The target is an RNA polymerase sigma-70 region 2 domain-containing protein from Micrococcales.

Target sequence: MSTDNEIIERSRESPGAFAEVFDRHARTVHRYAARRLDAGVADDVMSETFLVAFERRTAFDGSANALPWLLGIATNLIKKHAPLEARAWKGNFQC

Starting nanobody, numbered sequentially along the chain: QVQLQESGGGLVQAGGSLRLSCAASGNTFSLLLMGWYRQAPGKEREFVAAITRSGGTNYADSVKGRFTISRDNAKNTVYLQMNSLKPEDTAVYYCASGFGAYWGQGTQVTVSS

Structure prediction before any mutation:
């Protein structure tokens, strides 16, 4: 079983390899978004997370586990999709 | 279970255009991110384009500016508009969900010079 780093590196020359990153982590990313947003918006955040990750795959830091990186992307997208959470955006800057 | 059915492939001359369609059915989670891959004879399958349910898109560098992916969520159908076609675009094109977790049967696109 390849590490996420090995898969993402392979995806630079063979983009279809990225499917395994999606298959491994999509449900976790979706659940993460769904705890914070409406179901329809959570669907979008999950999908957008993987599109952003795919676009930026050449900048991935080489970690064996891509989940923290994916959740970082998802967190930023959640902030864009949560207008009722304006206070939460301010609170994030306090930490 | 996801079912994907491609259509619209065929023979077209270089510089021409072709529009592929993919009718999809299955669980909604697997259909949130849909796209196209292609496989030319003797080569590995390569990513072409993907689209989210809300319309966010991503393209392989080799097709940017020439191909456009779109979707009709009411029909669960994804489209690939291919313009300025080149012989190197000749391949079997596969509709896919989840970056290739599920595939259709494929549709042949042949671009003659």
């Amino acid at each position: 079983m390849s590490t996420d780093n090995e898969i993402i590196e392979r995806s630079r020359e063979s983009p279809g390899a990225f499917a395994e990153v999606f298959d491994r982590h999509a449900r976790t990313v979706h659940r993460y978004a769904a705890r914070r947003l409406d179901a329809g918006v959570a669907d979008d955040v999950m999908s957008e997370t993987f599109l952003v990750a795919f676009e930026r795959r050449t900048a991935f830091d080489g970690s064996a586990n891509a989940l923290p990186w994916l959740l970082g992307i998802a967190t930023n997208l959640i902030k864009k999709h949560a207008p009722l959470e304006a206070r939460a955006w301010k609170g994030n800057f306090q930490c | 279970q996801v079912q994907l059915q491609e259509s619209g492939g065929g023979l077209v001359q270089a510089g021409g255009s072709l529009r592929l369609s993919c009718a999809a059915s299955g669980n909604t989670f697997s259909l949130l991110l849909m796209g196209w891959y292609r496989q030319a004879p003797g080569k590995e399958r390569e990513f072409v384009a993907a689209i989210t349910r809300s319309g966010g898109t991503n393209y392989a560098d080799s097709v940017k500016g020439r191909f456009t992916i779109s979707r009709d969520n009411a029909k669960n159908t994804v489209y690939l508009q291919m313009n300025s076609l080149k012989p190197e675009d000749t391949a079997v094109y596969y509709c896919a969900s989840g970056f290739g977790a599920y595939w259709g049967q494929g549709t042949q696109v042949t671009v003659s010079s």

All structures and binding effects described here were computed, and none was measured.

## Trial 1: G98S/F99S

In the binder's CDR3, G98 grazed target A19 and F22, while F99 sat among target F18, A19, F22, F50, L51 and F54. With G98S/F99S in place, the binder was predicted to bind worse. It could not be placed reliably, probably because a small polar serine left this hydrophobic pocket empty, although the two mutations were not separated.

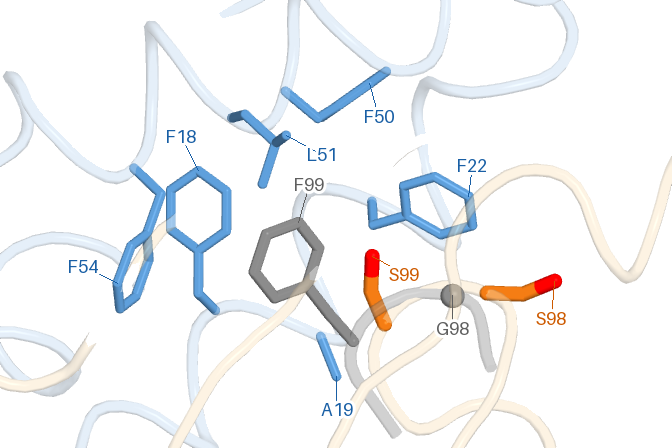
G98S/F99S laid onto the template's pose near target F18, F22 and F50, with old side chains gray, new ones orange and target residues blue. The close-ups each come from a single predicted structure, whose polar contacts are dashed; the text goes by what most predictions agree on, which may be fewer bonds.

## Trial 2: L33M

CDR1 residue L33 rested against target F22 and L51. The computed call on L33M was worse. Methionine kept L51 and reached S47 but lost F22, suggesting that a flexible, unbranched chain fitted less well beside that ring.

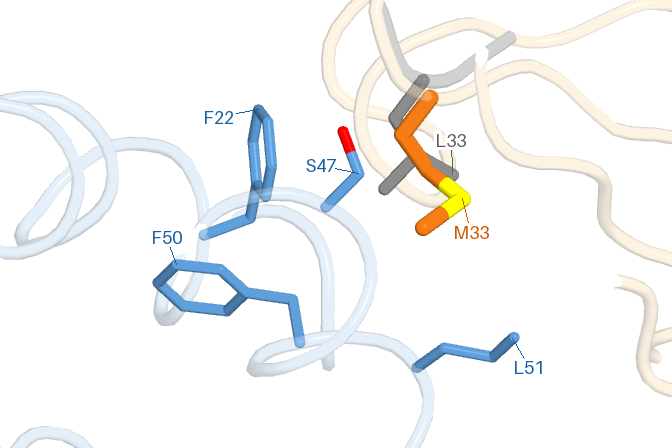
L33M with target F22, S47 and L51.

## Trial 3: F29W

F29, also in CDR1, lay along target A26, R27, H30 and M46. Checked in silico, F29W looked like a large downgrade. No dependable pose emerged, perhaps because the double ring was too bulky for this patch.

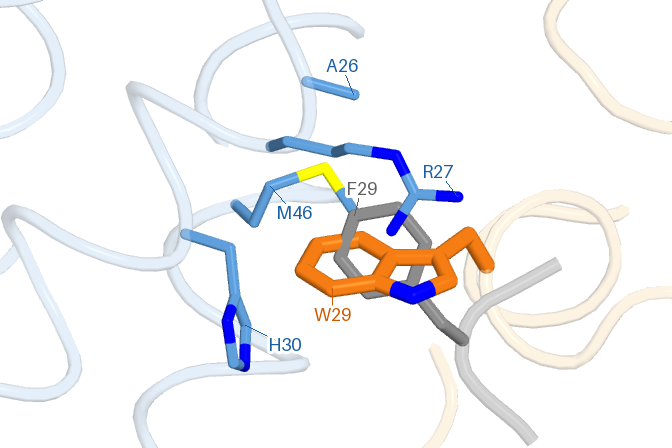
F29W with target A26, R27, H30 and M46.

## Trial 4: F29H

The same phenylalanine, with its contacts to target A26, R27, H30 and M46, became histidine. With F29H, predicted binding was far worse, and the pose was again uncertain. Histidine is smaller and more polar, so the patch seemed to need more than just an aromatic ring.

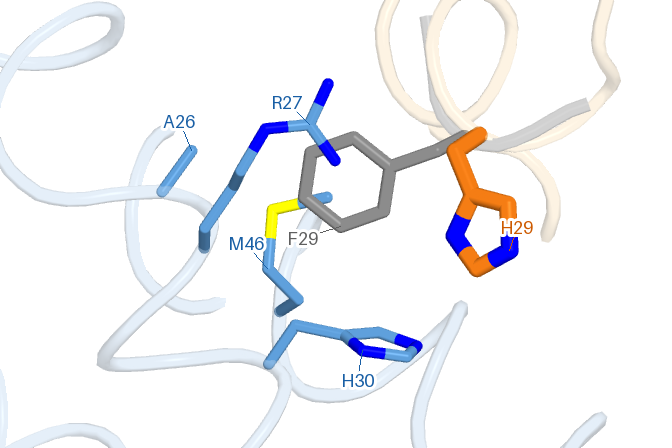
F29H laid onto the template's pose beside target A26, H30 and M46.

## Trial 5: G98H/F99I

G98H/F99I replaced the glycine skimming target A19 and F22 and the phenylalanine in the aromatic pocket. The prediction came out worse, with no trustworthy placement. Histidine may have crowded the target, isoleucine may have underfilled the pocket, or both.

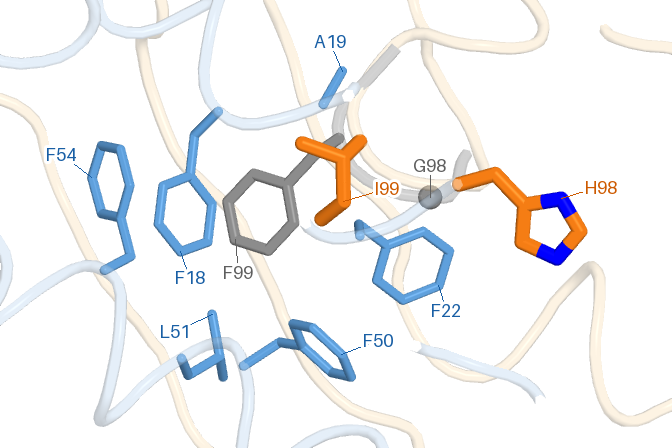
G98H/F99I laid onto the template's pose among target F18, F22, F50 and F54.

## Trial 6: F99Y/G100E

F99Y/G100E added a hydroxyl to the pocket-filling ring and a charged side chain where binder G100 brushed target A19. In the model, the pair was a large step down. The binder found no convincing position, and either polar group could have been costly against this mostly nonpolar surface.

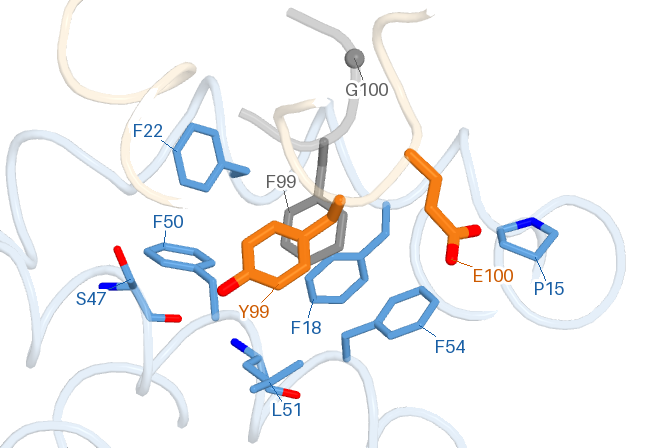
F99Y/G100E with target P15, F18, F50 and F54.

## Trial 7: L33I/G98S

Binder L33 contacted target F22 and L51, and G98 lay lightly against A19 and F22. With L33I/G98S, the binder was predicted to bind far better, and this became the template.

I33 kept F22 and exchanged L51 for S47, while S98 made firmer contact with F22. Elsewhere, binder Y37 gained target P15, and binder N58 settled against target E55. A snugger fit around F22 may have reseated the whole interface, but neither mutation was tested alone.

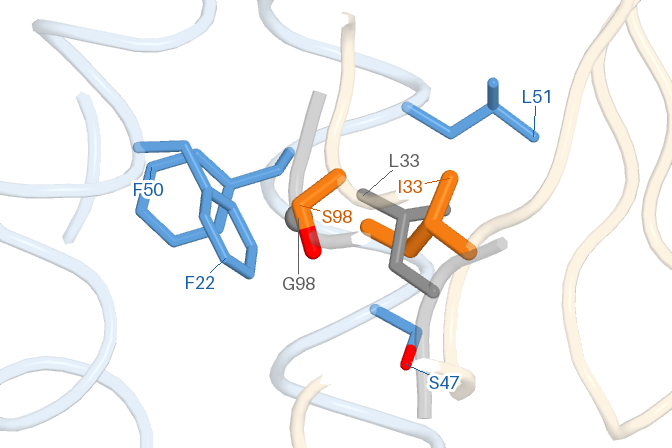
L33I/G98S with target F22, S47 and L51.

## Trial 8: F99I

In the new template, F99 touched target F18, F22, F50, L51 and F54. For F99I, the computed verdict was far worse. Isoleucine lost F22 and the pose shifted, separating binder Y37 and F47 from target P15, and binder N58 from target L51. Hydrophobicity apparently could not substitute for the ring's reach and flat shape.

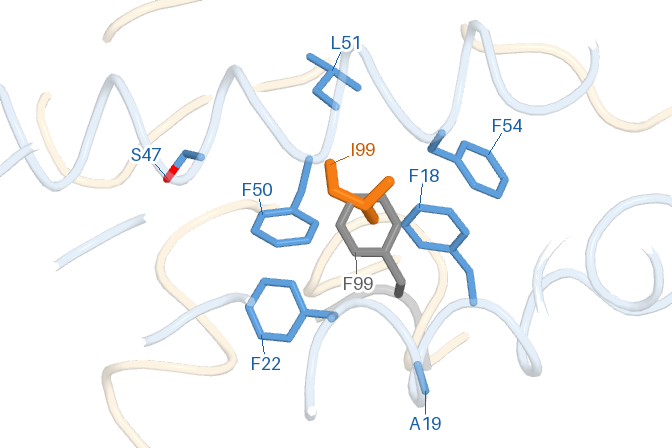
F99I with target F18, F22, F50 and F54.

## Trial 9: I33M

Binder I33 sat against target F22 and S47. Modelling showed I33M as a large downgrade. As in trial 2, methionine met S47 and L51 but missed F22. Binder S54 gained a backbone hydrogen bond to target D44, but the contacts of Y37 and F47 with target P15, and of N58 with target E55, disappeared. Holding F22 again appeared important.

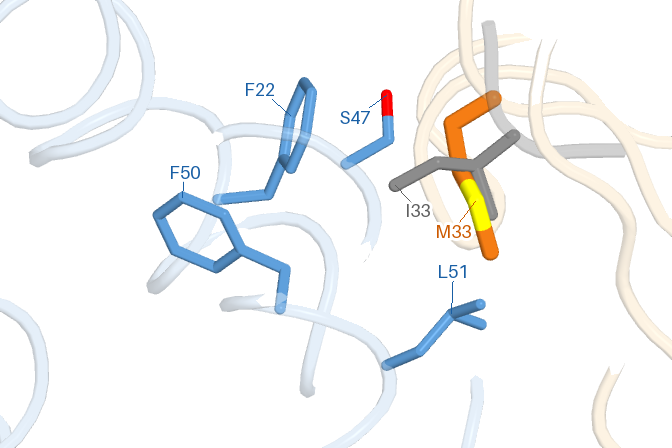
I33M with target F22, S47 and L51.

## Trial 10: F99Y

F99Y alone added only a hydroxyl to the ring enclosed by target F18, F22, F50, L51 and F54. The resulting binder was expected to bind far worse. Tyrosine hydrogen-bonded to the backbone of F50 and L51 but lost its nonpolar contacts with F22 and L51. The new bonds probably did not repay the cost of burying a polar group.

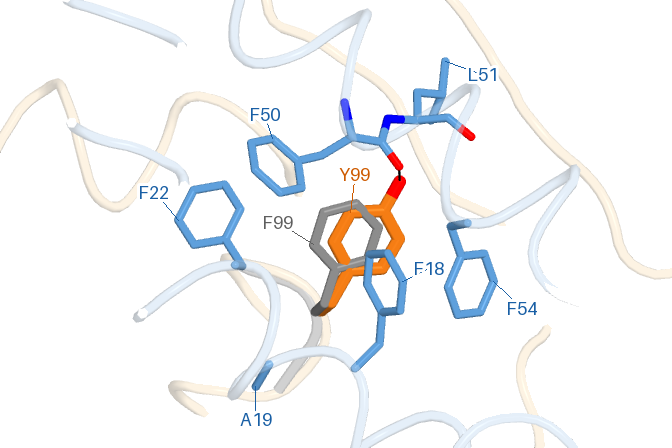
F99Y with target F22, F50, L51 and F54.

## Trial 11: S98G/F99L

S98G/F99L removed the serine touching target F22 and put leucine in the aromatic pocket. The predicted call was worse. G98 only skimmed A19 and F22, L99 kept just F18 and F50, and binder N58 lost target L51 and E55. Both mutations removed packing, so either may have contributed.

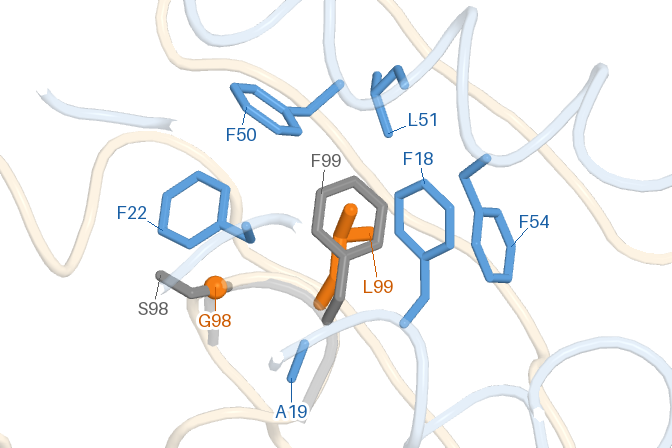
S98G/F99L with target F18, F22 and F50.

## Trial 12: S98Y

Binder S98 was tucked against target F22. Tested computationally, S98Y looked like a severe setback. No reliable complex was obtained, suggesting that there was too little room here for a large ring.

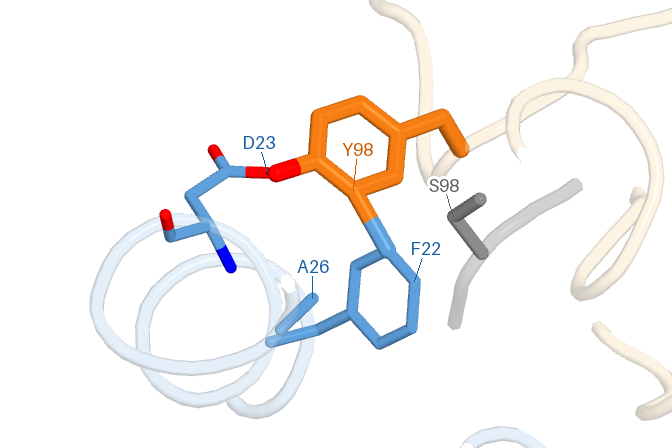
S98Y with target F22, D23 and A26.

## Trial 13: G100S

CDR3 residue G100 made only glancing contact with target A19. With G100S, modelled binding was far worse. Serine grazed target G16, and binder F99 even gained A19, so the contacts did not explain the result. The loop may need a backbone shape that glycine adopts most easily.

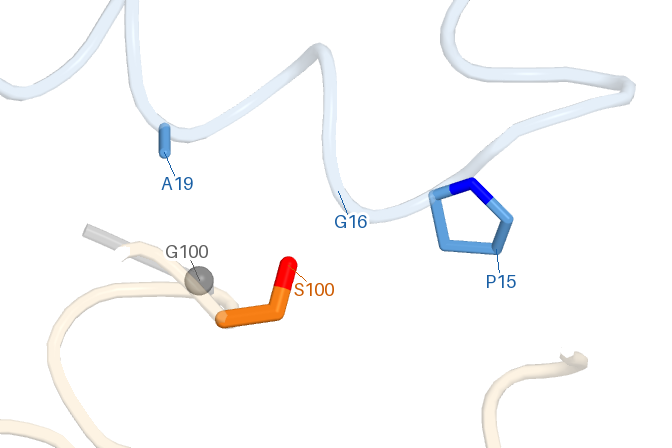
G100S with target P15, G16 and A19.

## Trial 14: S54A/S98P

S54 in CDR2 leaned on target D44, and S98 on target F22. S54A/S98P was judged far worse in the prediction. A54 touched D44 and E48, but P98 had no stable contact and the pose moved. Binder L32 traded target D43 for F22, and binder F29 lost target A26 and M46. Proline may have distorted CDR3, though a role for S54A was not excluded.

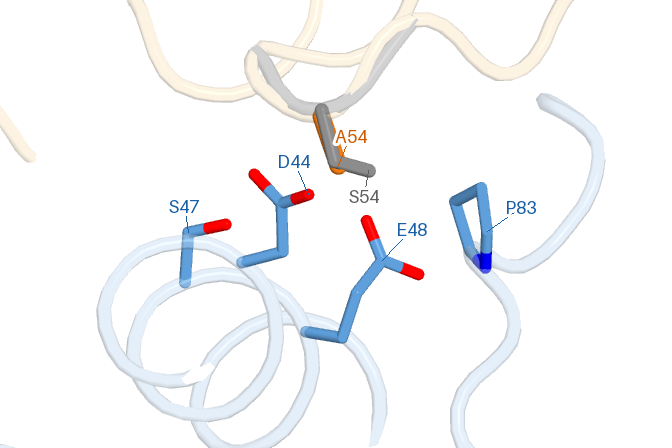
S54A near target D44 and E48, with the old binder laid onto the new pose.

## Trial 15: G56S/G100K

G56 in CDR2 just reached target L51, as G100 did target A19. In silico, G56S/G100K was a major downgrade, and its placement was uncertain. Losing G100 could have sufficed, given trial 13, so the effect of G56S remained unknown.

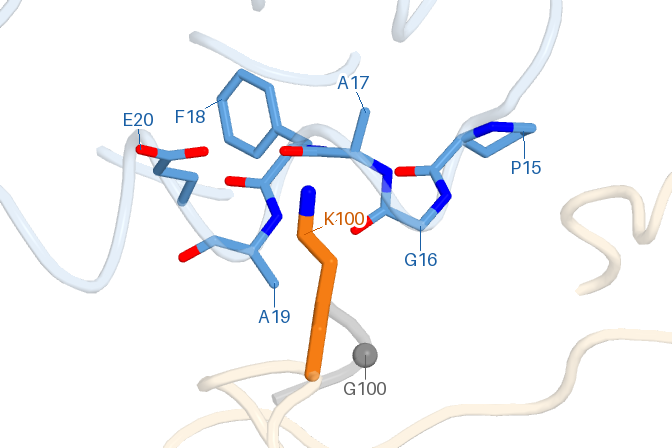
G100K laid onto the template's pose near target G16, A19 and E20.

## Trial 16: F29E

Binder F29 now lay against target F22, A26 and M46. With F29E in place, the binder was predicted to bind worse. Glutamate made no lasting contact, presumably because its charge was better off in water than on this nonpolar patch.

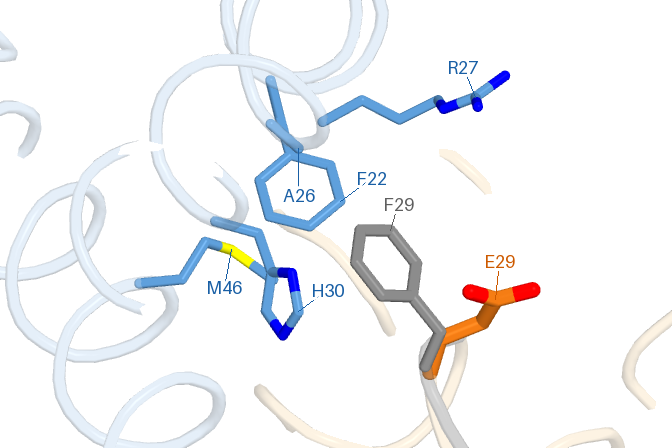
F29E with target F22, A26 and M46.

## Trial 17: T57N/F99Y

T57N/F99Y changed a CDR2 threonine at the fringe of target L51, along with the pocket phenylalanine. The computed outcome was worse. N57 still only brushed L51, and binder N58 lost target E55. Y99 repeated its backbone hydrogen bonds to target F50 and L51, this time keeping F22. The drop was milder than with F99Y alone, so T57N may have eased the fit indirectly.

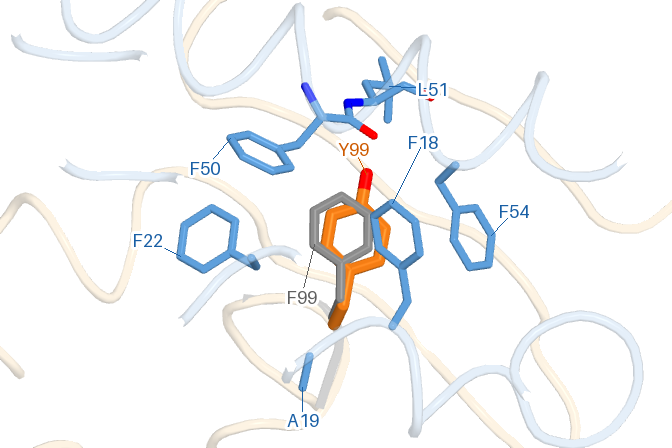
F99Y with target F18, F22, F50 and L51.

## Trial 18: N58L

CDR2 residue N58 touched target L51 and E55. In the prediction, N58L looked like an upgrade, and it was carried forward as the template. Leucine kept E55 and exchanged L51 for F54. It probably extended the hydrophobic interface by covering the F54 ring and the carbon portion of E55.

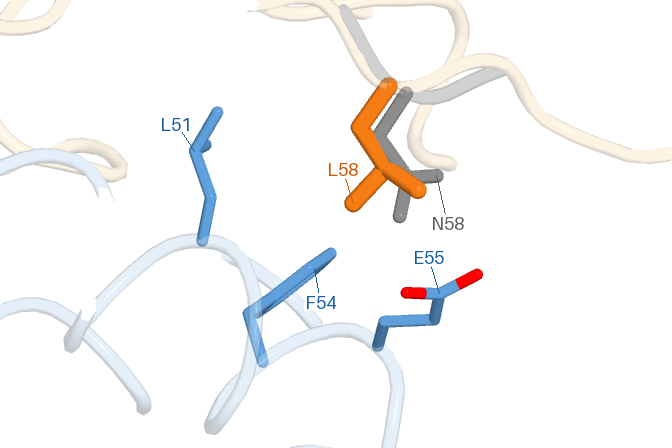
N58L with target L51, F54 and E55.

## Trial 19: L58R/F99H

Binder L58 lay against target F54 and E55, and F99 still filled the pocket. With L58R/F99H, expected binding was far worse. R58 formed a salt bridge with E55 and touched L51 but left F54, while H99 kept all the phenylalanine's neighbors. Binder F29 gained target H30, and S54 hydrogen-bonded to target D44, but binder F47 lost target P15. Burying a polar ring or uncovering F54 may have outweighed the gains.

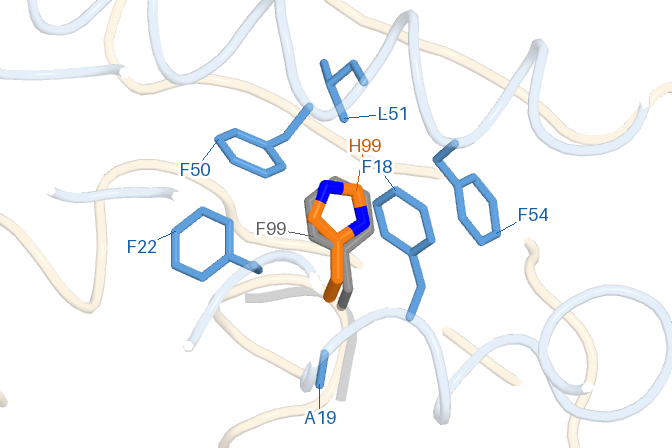
F99H with target F18, F22, F50, L51 and F54.

## What the target wants

The best design came from trial 18 and carried L33I/N58L/G98S. It had a confidently modelled interface and was predicted to bind far better than the start.

Final sequence: QVQLQESGGGLVQAGGSLRLSCAASGNTFSLLIMGWYRQAPGKEREFVAAITRSGGTLYADSVKGRFTISRDNAKNTVYLQMNSLKPEDTAVYYCASSFGAYWGQGTQVTVSS

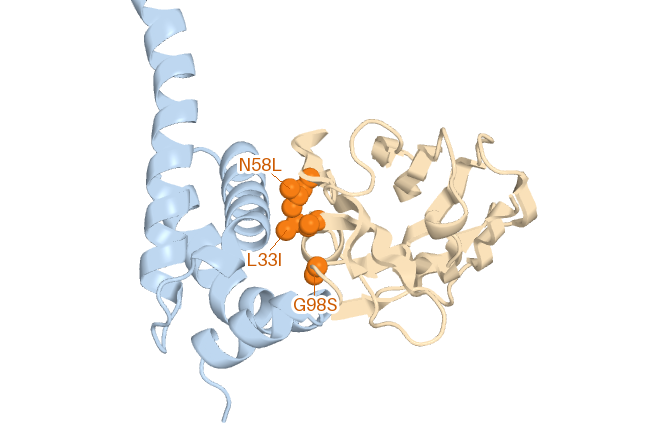
The final complex, with the target pale blue, the binder pale orange and side chains that differ from the start as orange spheres.

The predictions favored a closely fitted, hydrophobic interface centered on binder F99, in the pocket formed by target F18, F22, F50, L51 and F54. Every variant lacking that phenylalanine fared worse. Target F22 was also contacted by binder positions 29, 33 and 98. These favored phenylalanine at 29 and, as a pair, branched isoleucine at 33 with small serine at 98. Leucine suited position 58, beside target F54 and E55, and glycine suited position 100.

Around this core, binder Y37 and F47 met target P15, T52 met S47 and L51, S54 met D44, and L32 met D43, which also formed a salt bridge with binder R53. None of these was mutated alone, so their preferences remained open.

The predictions argued against polar or oversized replacements at 29, methionine at 33, bulk and possibly proline at 98, aliphatic or polar residues at 99, and side chains at 100. They also disfavored trading nonpolar fit for extra hydrogen bonds or salt bridges.